# Tuning an antibody against an archaeal SCP2 domain protein

The target is an SCP2 domain-containing protein from a Candidatus Lokiarchaeota archaeon.

Target sequence: MVDMKLASEVKGLRDKGFGDDPKLVLKIFELMKQASAEIDDLQEELEDIDEFVGQMVVEDKDFKWWVKIGDGTFDYGEGESSDPSFTMSGNWETMGGLMSGEMIN

Starting antibody Fv, numbered sequentially along each chain: VH: EVQLQQSGPELVKPGASVKVSCKASGYTSTFYILYWVKQNHGESLEWIAYIIHSYDLPFYNQKFQGKATVTLDKSSSTAFMHLNSLTSEDSAVYYCARKHRGKFFWGQGTLVTVSA VL: QAVVTQESALTTSPGETVTLTCRSSTGAVTEKNKPNWVQEKPDHLFSGLIGVTSNRVPGVPARFSGSLTGDKAVLTITGAQTEDEAIYFCALWYSIDRVFGGGTKLTVL

A model of the two together, with the target as the first chain:
Amino acid sequence: MVDMKLASEVKGLRDKGFGDDPKLVLKIFELMKQASAEIDDLQEELEDIDEFVGQMVVEDKDFKWWVKIGDGTFDYGEGESSDPSFTMSGNWETMGGLMSGEMIN
Amino acid sequence: EVQLQQSGPELVKPGASVKVSCKASGYTSTFYILYWVKQNHGESLEWIAYIIHSYDLPFYNQKFQGKATVTLDKSSSTAFMHLNSLTSEDSAVYYCARKHRGKFFWGQGTLVTVSA
Amino acid sequence: QAVVTQESALTTSPGETVTLTCRSSTGAVTEKNKPNWVQEKPDHLFSGLIGVTSNRVPGVPARFSGSLTGDKAVLTITGAQTEDEAIYFCALWYSIDRVFGGGTKLTVL
Repeated sequence: MVDMKLASEVKGLRDKGFGDDPKLVLKIFELMKQASAEIDDLQEELEDIDEFVGQMVVEDKDFKWWVKIGDGTFDYGEGESSDPSFTMSGNWETMGGLMSGEMIN
Repeated sequence: EVQLQQSGPELVKPGASVKVSCKASGYTSTFYILYWVKQNHGESLEWIAYIIHSYDLPFYNQKFQGKATVTLDKSSSTAFMHLNSLTSEDSAVYYCARKHRGKFFWGQGTLVTVSA
Repeated sequence: QAVVTQESALTTSPGETVTLTCRSSTGAVTEKNKPNWVQEKPDHLFSGLIGVTSNRVPGVPARFSGSLTGDKAVLTITGAQTEDEAIYFCALWYSIDRVFGGGTKLTVL
């Protein structure tokens, strides 16, 4: 079941940004995980994705997270992945902007 | 049936930017992954980026990080790819593509020509 | 950077079996490379054939089969048809990239 309070909160985070708290990014990925588990169309599309693991690093905030997408699954976690397919790193201004959709709005 | 309609050809000068659009139709779900592909002069193909439509979440081929930016407008079912700081090496046909139920659906292509 | 190599051109006749190969510059092609085969017909009409290694895309004729043979990925067309005249691309996954081969132009005479 997708948490509708989380969905509303994530919308606010993407509209306004995460302020100085990069850990709030994980709420976006939690919503994606919940939606992927509940929505048949999303499960079907995940089967078409070749699996990868993205490692994200916020260098000026000592914050890391990873995402695993594909082969029918969506998963994420705080910290380091043991076997990342690639690493994306940058300062919080850059990384937060990408996650908030700042360039779109 | 899924259909992808791309914006028309672009003729631009070195150093300029271009924005290619890709509009999806013929499908009711808002979730899917959209791929961007470059077809070089020699007919070789390169993946540029992936974007997850429902999450507006892009992932880039490292070769194109800093060159390409992909975005999504959910209200119009239109994806965009912005290419910056263009050089003659960026002259190519650019495609959007979508995999759905094991099939790839390709846009018609957008020719970008960078000419002094 | 990894290079994916395919035959540039092959010629066959209707009813014959033809084999297209896909090689990696980094070594043997394995399941981790998730070999993918795509057909391009005139006017840039792309269609998926094999999603991963041997996994035929729904609706693709049974004469198309994919496999790993020796050090390479292979697309086999058993009993080629005149409508199979096309360019066939393979793509290999290298953990952070998908790399296309240069494509094989198949002529059916």

All structures and effects described here are a model's predictions, and none has been measured.

## Trial 1

Heavy-chain I33→L/I52→Q and light-chain V52→Q/S95→Y are predicted to impair binding. Neither the starting antibody nor this variant settles into a reliable pose, so contacts cannot explain the difference. The start remains the working design.

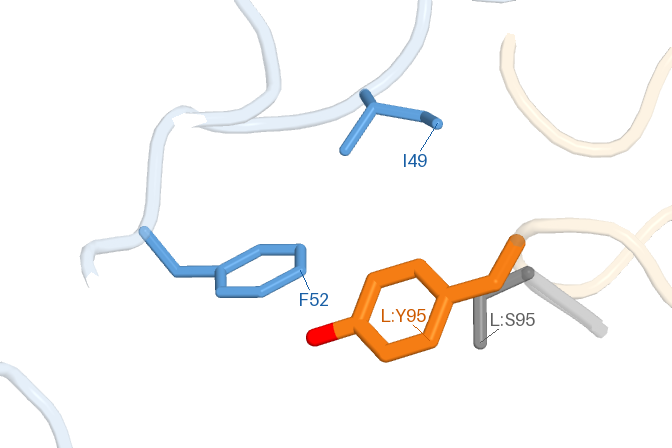
Light-chain S95→Y near target I49 and F52, with the old binder overlaid on the new pose (old side chain gray, new orange, target blue). Here and below, any dashes link polar atoms that lie close in one sampled model; the text follows the consensus of the predictions, so the two can differ.

## Trial 2

With heavy-chain Y32→F/L57→A and light-chain I96→L/R98→K, the predicted effect is negative. Again there is no dependable interface to interpret, and the mutations are dropped.

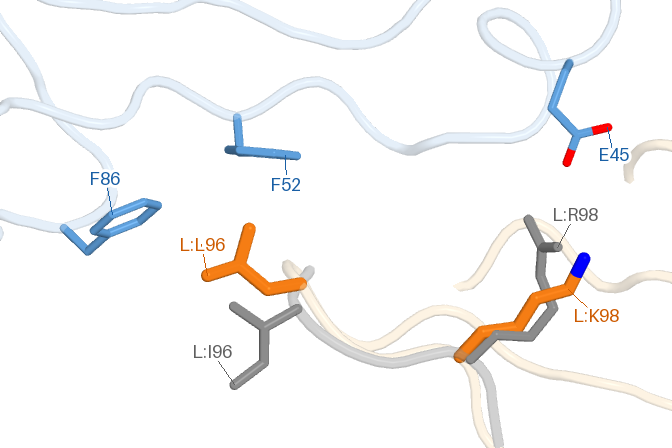
Light-chain I96→L/R98→K near target E45, F52 and F86, with the old binder overlaid on the new pose.

## Trial 3

Heavy-chain F31→Y with light-chain K32→I/S95→K is predicted to bind better, and becomes the working design. A credible pose appears: heavy-chain Y31 rests against target D41, L42 and E45, light-chain K95 meets target S85, and light-chain I32 makes no lasting contact. Tyrosine's ring and hydroxyl plausibly suit a patch that is part oily and part acidic, though no single mutation can claim the gain.

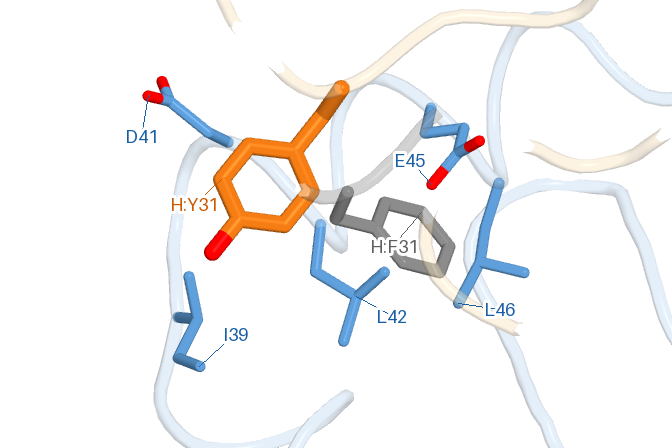
Heavy-chain F31→Y beside target D41, L42 and E45.

## Trial 4

After heavy-chain Y50→E/K99→Q and light-chain W93→V, the antibody is less likely to bind, by the model. Heavy-chain Y50 grazed target I49 and F52, heavy-chain K99 hydrogen-bonded to the backbone of target D48, and light-chain W93 lay against target D50. The pose becomes uncertain, perhaps because an acidic surface now faces a more negative binder. The working design stands.

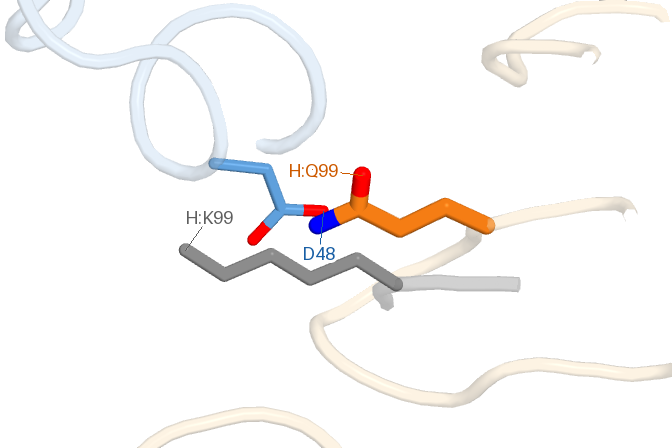
Heavy-chain K99→Q beside target D48.

## Trial 5

Heavy-chain Y31→R/I33→V/Y55→E/F59→L is predicted to bind worse and is set aside. It removes the rings that covered target L42 (heavy-chain Y31), target M32, L42 and F74 (heavy-chain Y55), and target F52 and F86 (heavy-chain F59). No clear pose survives; losing so much hydrophobic packing at once is a possible cause.

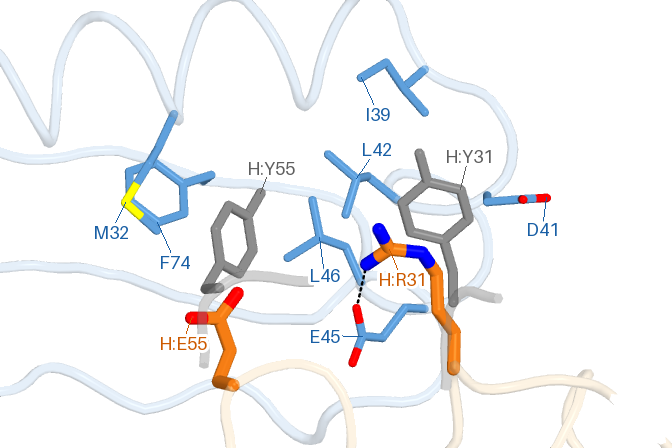
Heavy-chain Y31→R/Y55→E among target M32, L42, E45 and F74.

## Trial 6

Heavy-chain Y31→F/Y55→R/L57→I leaves predicted binding about the same. Heavy-chain R55 trades the tyrosine's packing for a salt bridge to target E45, heavy-chain F31 sits on target E45 and D48, and heavy-chain I57 makes no steady contact. New light-chain hydrogen bonds may offset contacts lost in the second heavy-chain loop. The working design is unchanged.

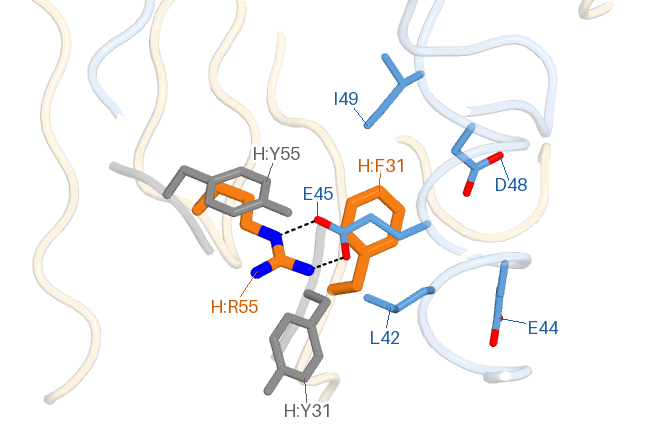
Heavy-chain Y31→F/Y55→R near target L42, E45 and D48, with the old binder overlaid on the new pose.

## Trial 7

The predicted effect of heavy-chain Y31→F/I33→V with light-chain K95→S is negative, so they are not kept. They undo two mutations from trial 3 and shorten the side chain touching target D48 and I49. The pose is no longer reliable, although F31 was tolerated in different company in trial 6.

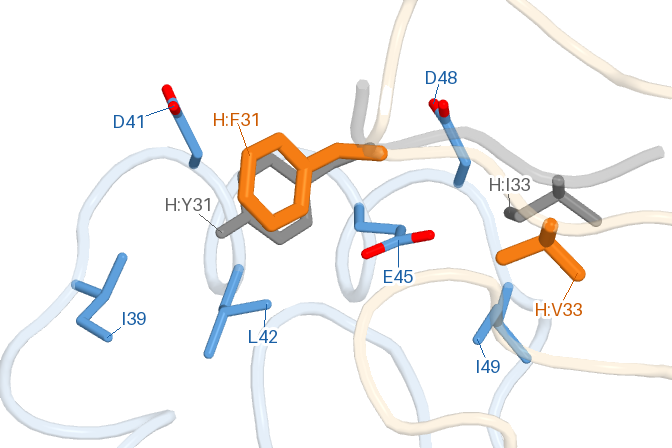
Heavy-chain Y31→F/I33→V near target D41, E45, D48 and I49.

## Trial 8

Heavy-chain Y31→R/I52→Y/S54→E and light-chain R98→Q are predicted to impair binding. Heavy-chain I52 had packed against target E45 and I49, heavy-chain S54 had hydrogen-bonded to target E45, and light-chain R98 had paired with target D50. A glutamate near target E45 could be repelled, but without a trustworthy pose that is conjecture. The set is discarded.

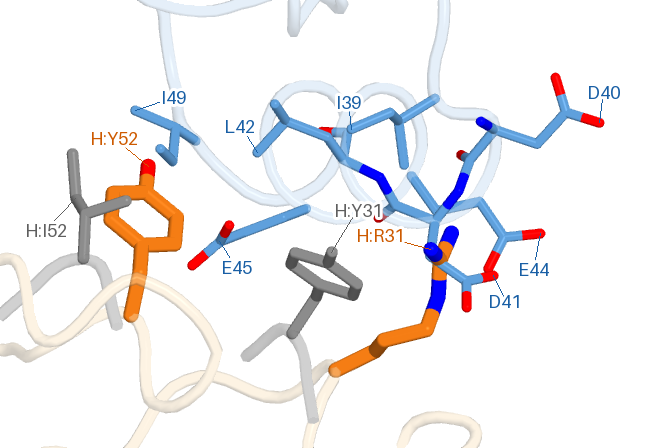
Heavy-chain Y31→R/I52→Y near target D41, E45 and I49, with the variant overlaid on the earlier pose.

## Trial 9

Heavy-chain I33→V/Y50→F/H100→W with light-chain W93→S is predicted to bind far better, and takes over as the working design. Heavy-chain F50 packs against target I49 and F52, which tyrosine only brushed; shedding the hydroxyl may suit this oily spot. Heavy-chain V33 shifts from target D48 toward E45, still touching I49, while heavy-chain W100 only skims target D48. Light-chain S93 adds a hydrogen bond to target D50, and heavy-chain Y55 and L57 gain contacts with target M32. V33 also appeared in two unfavorable sets, so the credit belongs to the combination.

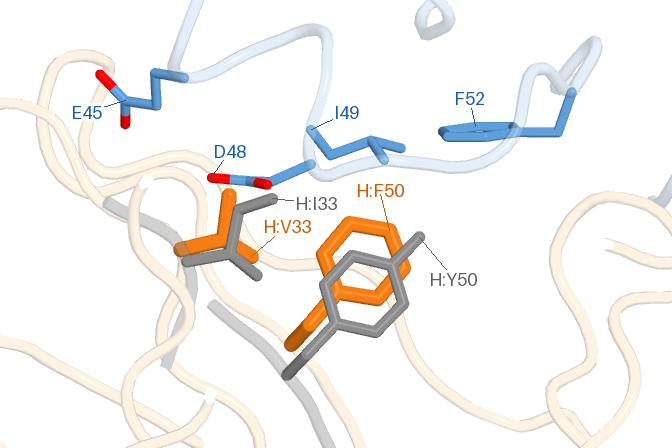
Heavy-chain I33→V/Y50→F beside target E45, I49 and F52.

## Trial 10

With heavy-chain S54→R and light-chain K95→S/R98→T, the predicted effect is neutral, and the working design stays. The light chain gives up salt bridges to target D83 and D50, but its S95 hydrogen-bonds to target S85 and the E51 backbone. Heavy-chain R54 keeps the backbone bond to target E45 and leans on target L42. Those salt bridges appear replaceable.

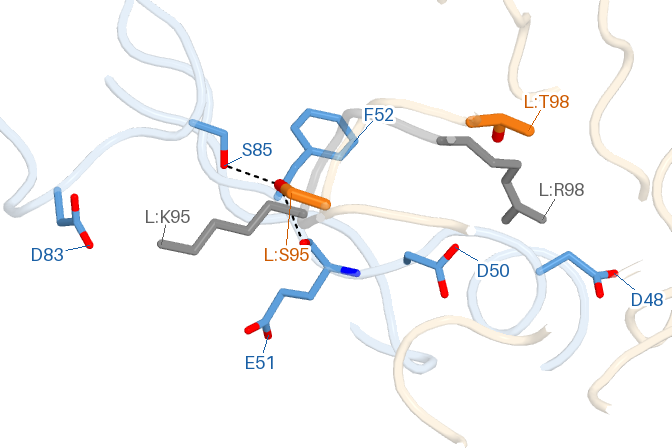
Light-chain K95→S/R98→T near target D50, E51, D83 and S85.

## Trial 11

Heavy-chain Y31→V/Y32→E/Y35→L/F59→W makes binding much less likely, by the model, and is dropped. Heavy-chain F59 had nestled among target F52, V67, I69 and F86, where tryptophan may be too bulky. The set also puts an acid near target E45 and removes the heavy-chain Y35 hydrogen bond to target D48. With no firm pose left, these explanations cannot be separated.

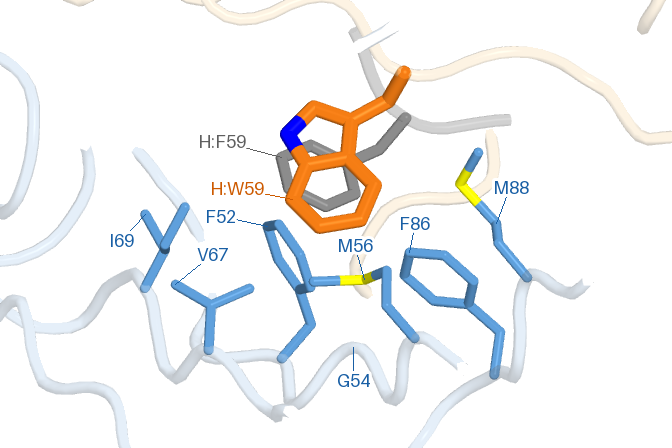
Heavy-chain F59→W among target F52, V67, I69 and F86.

## Trial 12

For heavy-chain F59→L with light-chain K95→R/I96→W, the predicted effect is negative. Heavy-chain L59 reaches only target F52, losing target V67, I69 and F86, and heavy-chain F50 and L57 lose packing too. Light-chain R95 keeps the salt bridge to target D83 and light-chain W96 extends to target S85, apparently without making up for the thinner hydrophobic contact. None is carried forward.

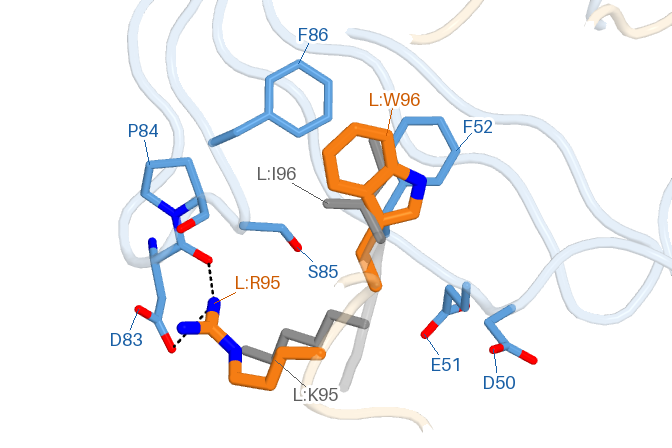
Light-chain K95→R/I96→W near target F52, D83, S85 and F86.

## Trial 13

Heavy-chain Y35→G/I52→L/R101→K is predicted to bind about as well as the working design, which stays. Heavy-chain K101 preserves the salt bridge to target E44, and heavy-chain L52 still touches target L46 and I49, though not E45 or I69. Heavy-chain G35 loses the hydrogen bond to target D48, which therefore seems dispensable here.

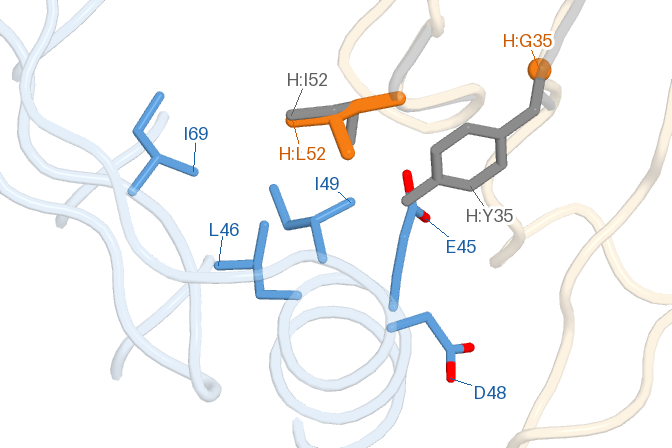
Heavy-chain I52→L/Y35→G near target L46, D48, I49 and I69.

## Trial 14

Heavy-chain Y31→D/D56→G/K99→R is predicted to impair binding and is not adopted. Heavy-chain R99 keeps the lysine's contacts with target D48, and heavy-chain position 56 has no steady contact either way. That leaves heavy-chain D31 as the likeliest cause: it loses target I39 and L42 and brings negative charge close to target D41 and E44.

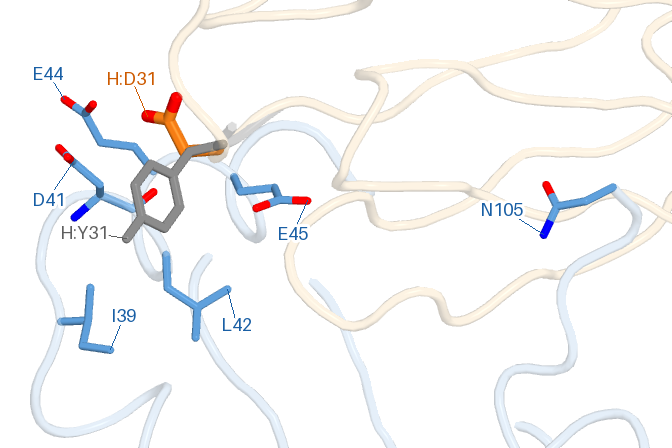
Heavy-chain Y31→D beside target D41, L42 and E44.

## Trial 15

Heavy-chain L57→T/R101→T with light-chain R98→Y is predicted to bind much worse, and is left behind. Gone are the side chains that packed against target M32 and formed salt bridges to target E44 and D50, and the pose becomes doubtful. Since light-chain R98 was expendable in trial 10, suspicion leans toward the heavy-chain pair.

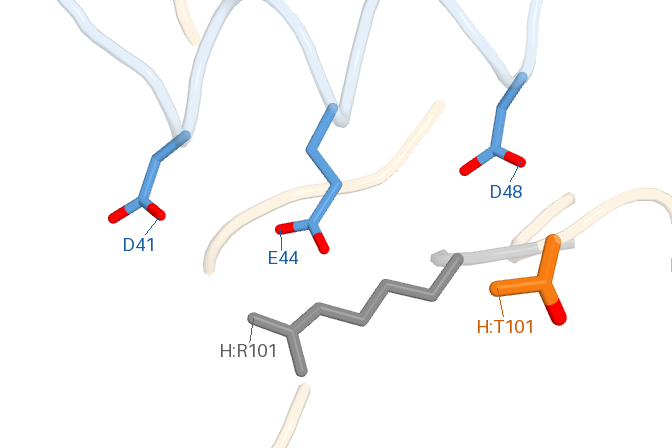
Heavy-chain R101→T near target D41, E44 and D48.

## Trial 16

The predicted effect of heavy-chain Y31→V/S54→N/D56→E/G102→Y is strongly negative. The smaller heavy-chain V31 misses target I39 and L42, heavy-chain N54 loses serine's hydrogen bonds to target E45, and heavy-chain Y102 loses glycine's backbone bond to target D48. Heavy-chain E56 stays clear of the target, while heavy-chain F50 slips off target I49. The damage may be cumulative, and the working design holds.

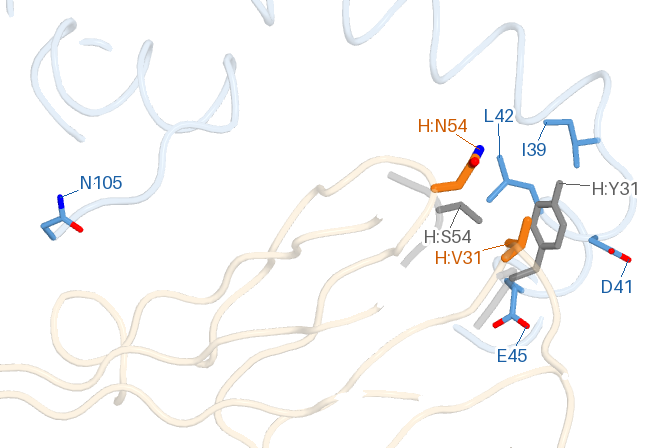
Heavy-chain Y31→V/S54→N near target I39, L42 and E45.

## Trial 17

Heavy-chain L34→M/G102→Y with light-chain I32→K is predicted to improve binding, giving a new working design. The restored light-chain K32 forms salt bridges with target D50 and D71, where isoleucine had no steady contact, making it the most plausible contributor. Neither heavy-chain M34 nor Y102 holds on to the target, though either could act indirectly. Heavy-chain Y35 now engages the target D48 side chain and heavy-chain Y55 reaches target L46, while some hydrogen bonds to target D48 and D50 lapse.

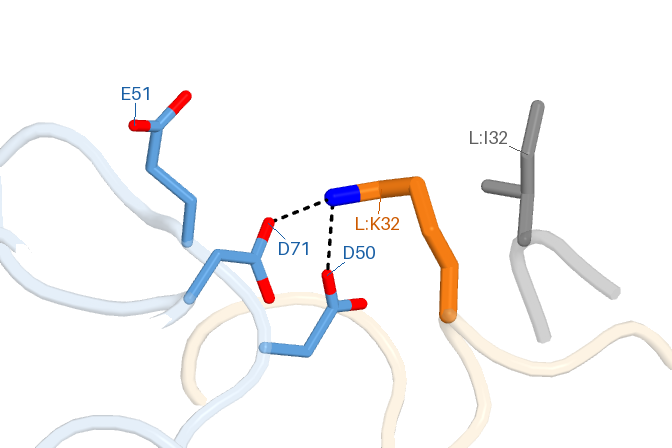
Light-chain I32→K beside target D50 and D71.

## Trial 18

With heavy-chain Y35→E/S54→A/L57→F and light-chain I96→S, the antibody is far less likely to bind, by the model. The pose shifts: heavy-chain E35 leaves target D48, possibly repelled, heavy-chain A54 loses the bonds to target E45, and light-chain S96 lets go of target F86. Heavy-chain F57 adds target M99, but packing on target L46 and I69 is lost nearby. The set is dropped.

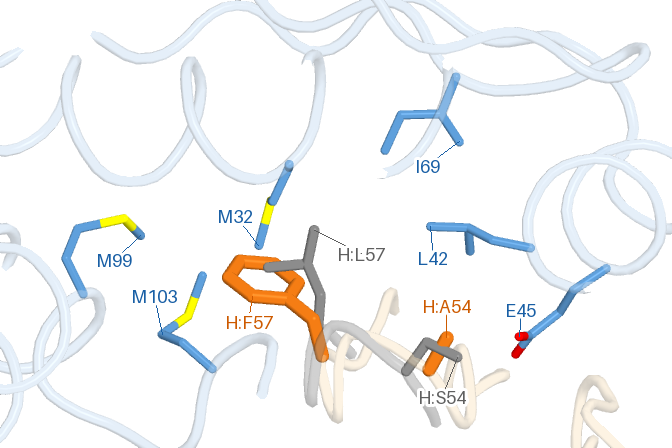
Heavy-chain L57→F/S54→A near target M32, E45 and M99.

## What this target wants

The best design comes from trial 17 and is predicted to bind far better than the start, with a well-defined modelled interface. It carries heavy-chain F31→Y/I33→V/L34→M/Y50→F/H100→W/G102→Y and light-chain W93→S/S95→K.

Final sequence: VH: EVQLQQSGPELVKPGASVKVSCKASGYTSTYYVMYWVKQNHGESLEWIAFIIHSYDLPFYNQKFQGKATVTLDKSSSTAFMHLNSLTSEDSAVYYCARKWRYKFFWGQGTLVTVSA VL: QAVVTQESALTTSPGETVTLTCRSSTGAVTEKNKPNWVQEKPDHLFSGLIGVTSNRVPGVPARFSGSLTGDKAVLTITGAQTEDEAIYFCALSYKIDRVFGGGTKLTVL

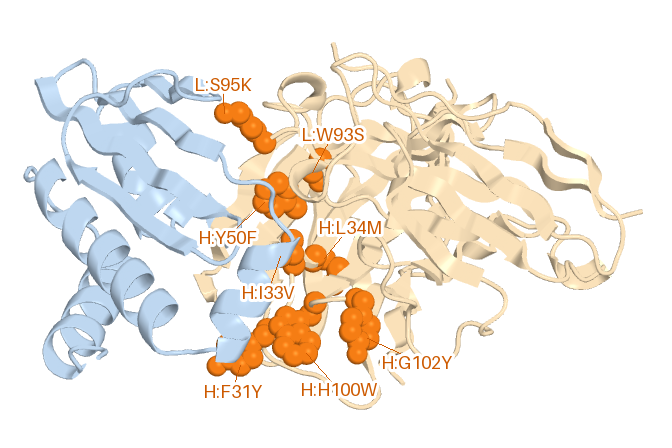
The final complex, with the target pale blue, the binder pale orange and side chains that differ from the start as orange spheres.

The predictions favor hydrophobic side chains over the target's oily surface. Heavy-chain F50, I52 and F59 and light-chain I96 together cover target I49, F52, I69 and F86. Heavy-chain Y31, Y55 and L57 cover target M32, I39, L42 and F74. Only aromatic rings fared acceptably at heavy-chain 31, and every set replacing heavy-chain F59 did worse.

For the target's acids, the model favors positive charges and hydrogen-bond donors. Heavy-chain R101 pairs with target E44, and lysine also serves there. Heavy-chain H53 and S54 bond to target E45, while heavy-chain W100 lies along target D41, E44 and E45. Heavy-chain Y35 and K99 and light-chain R98 meet target D48, and light-chain K32 and K34 between them reach target E47, D50 and D71.

Because mutations came in groups, these preferences are inferences, and some polar contacts look replaceable. The predictions argue most clearly against adding acids opposite the target's D41 to D50 stretch, stripping several aromatic contacts at once, or giving up the backbone hydrogen bond from heavy-chain position 54 to target E45.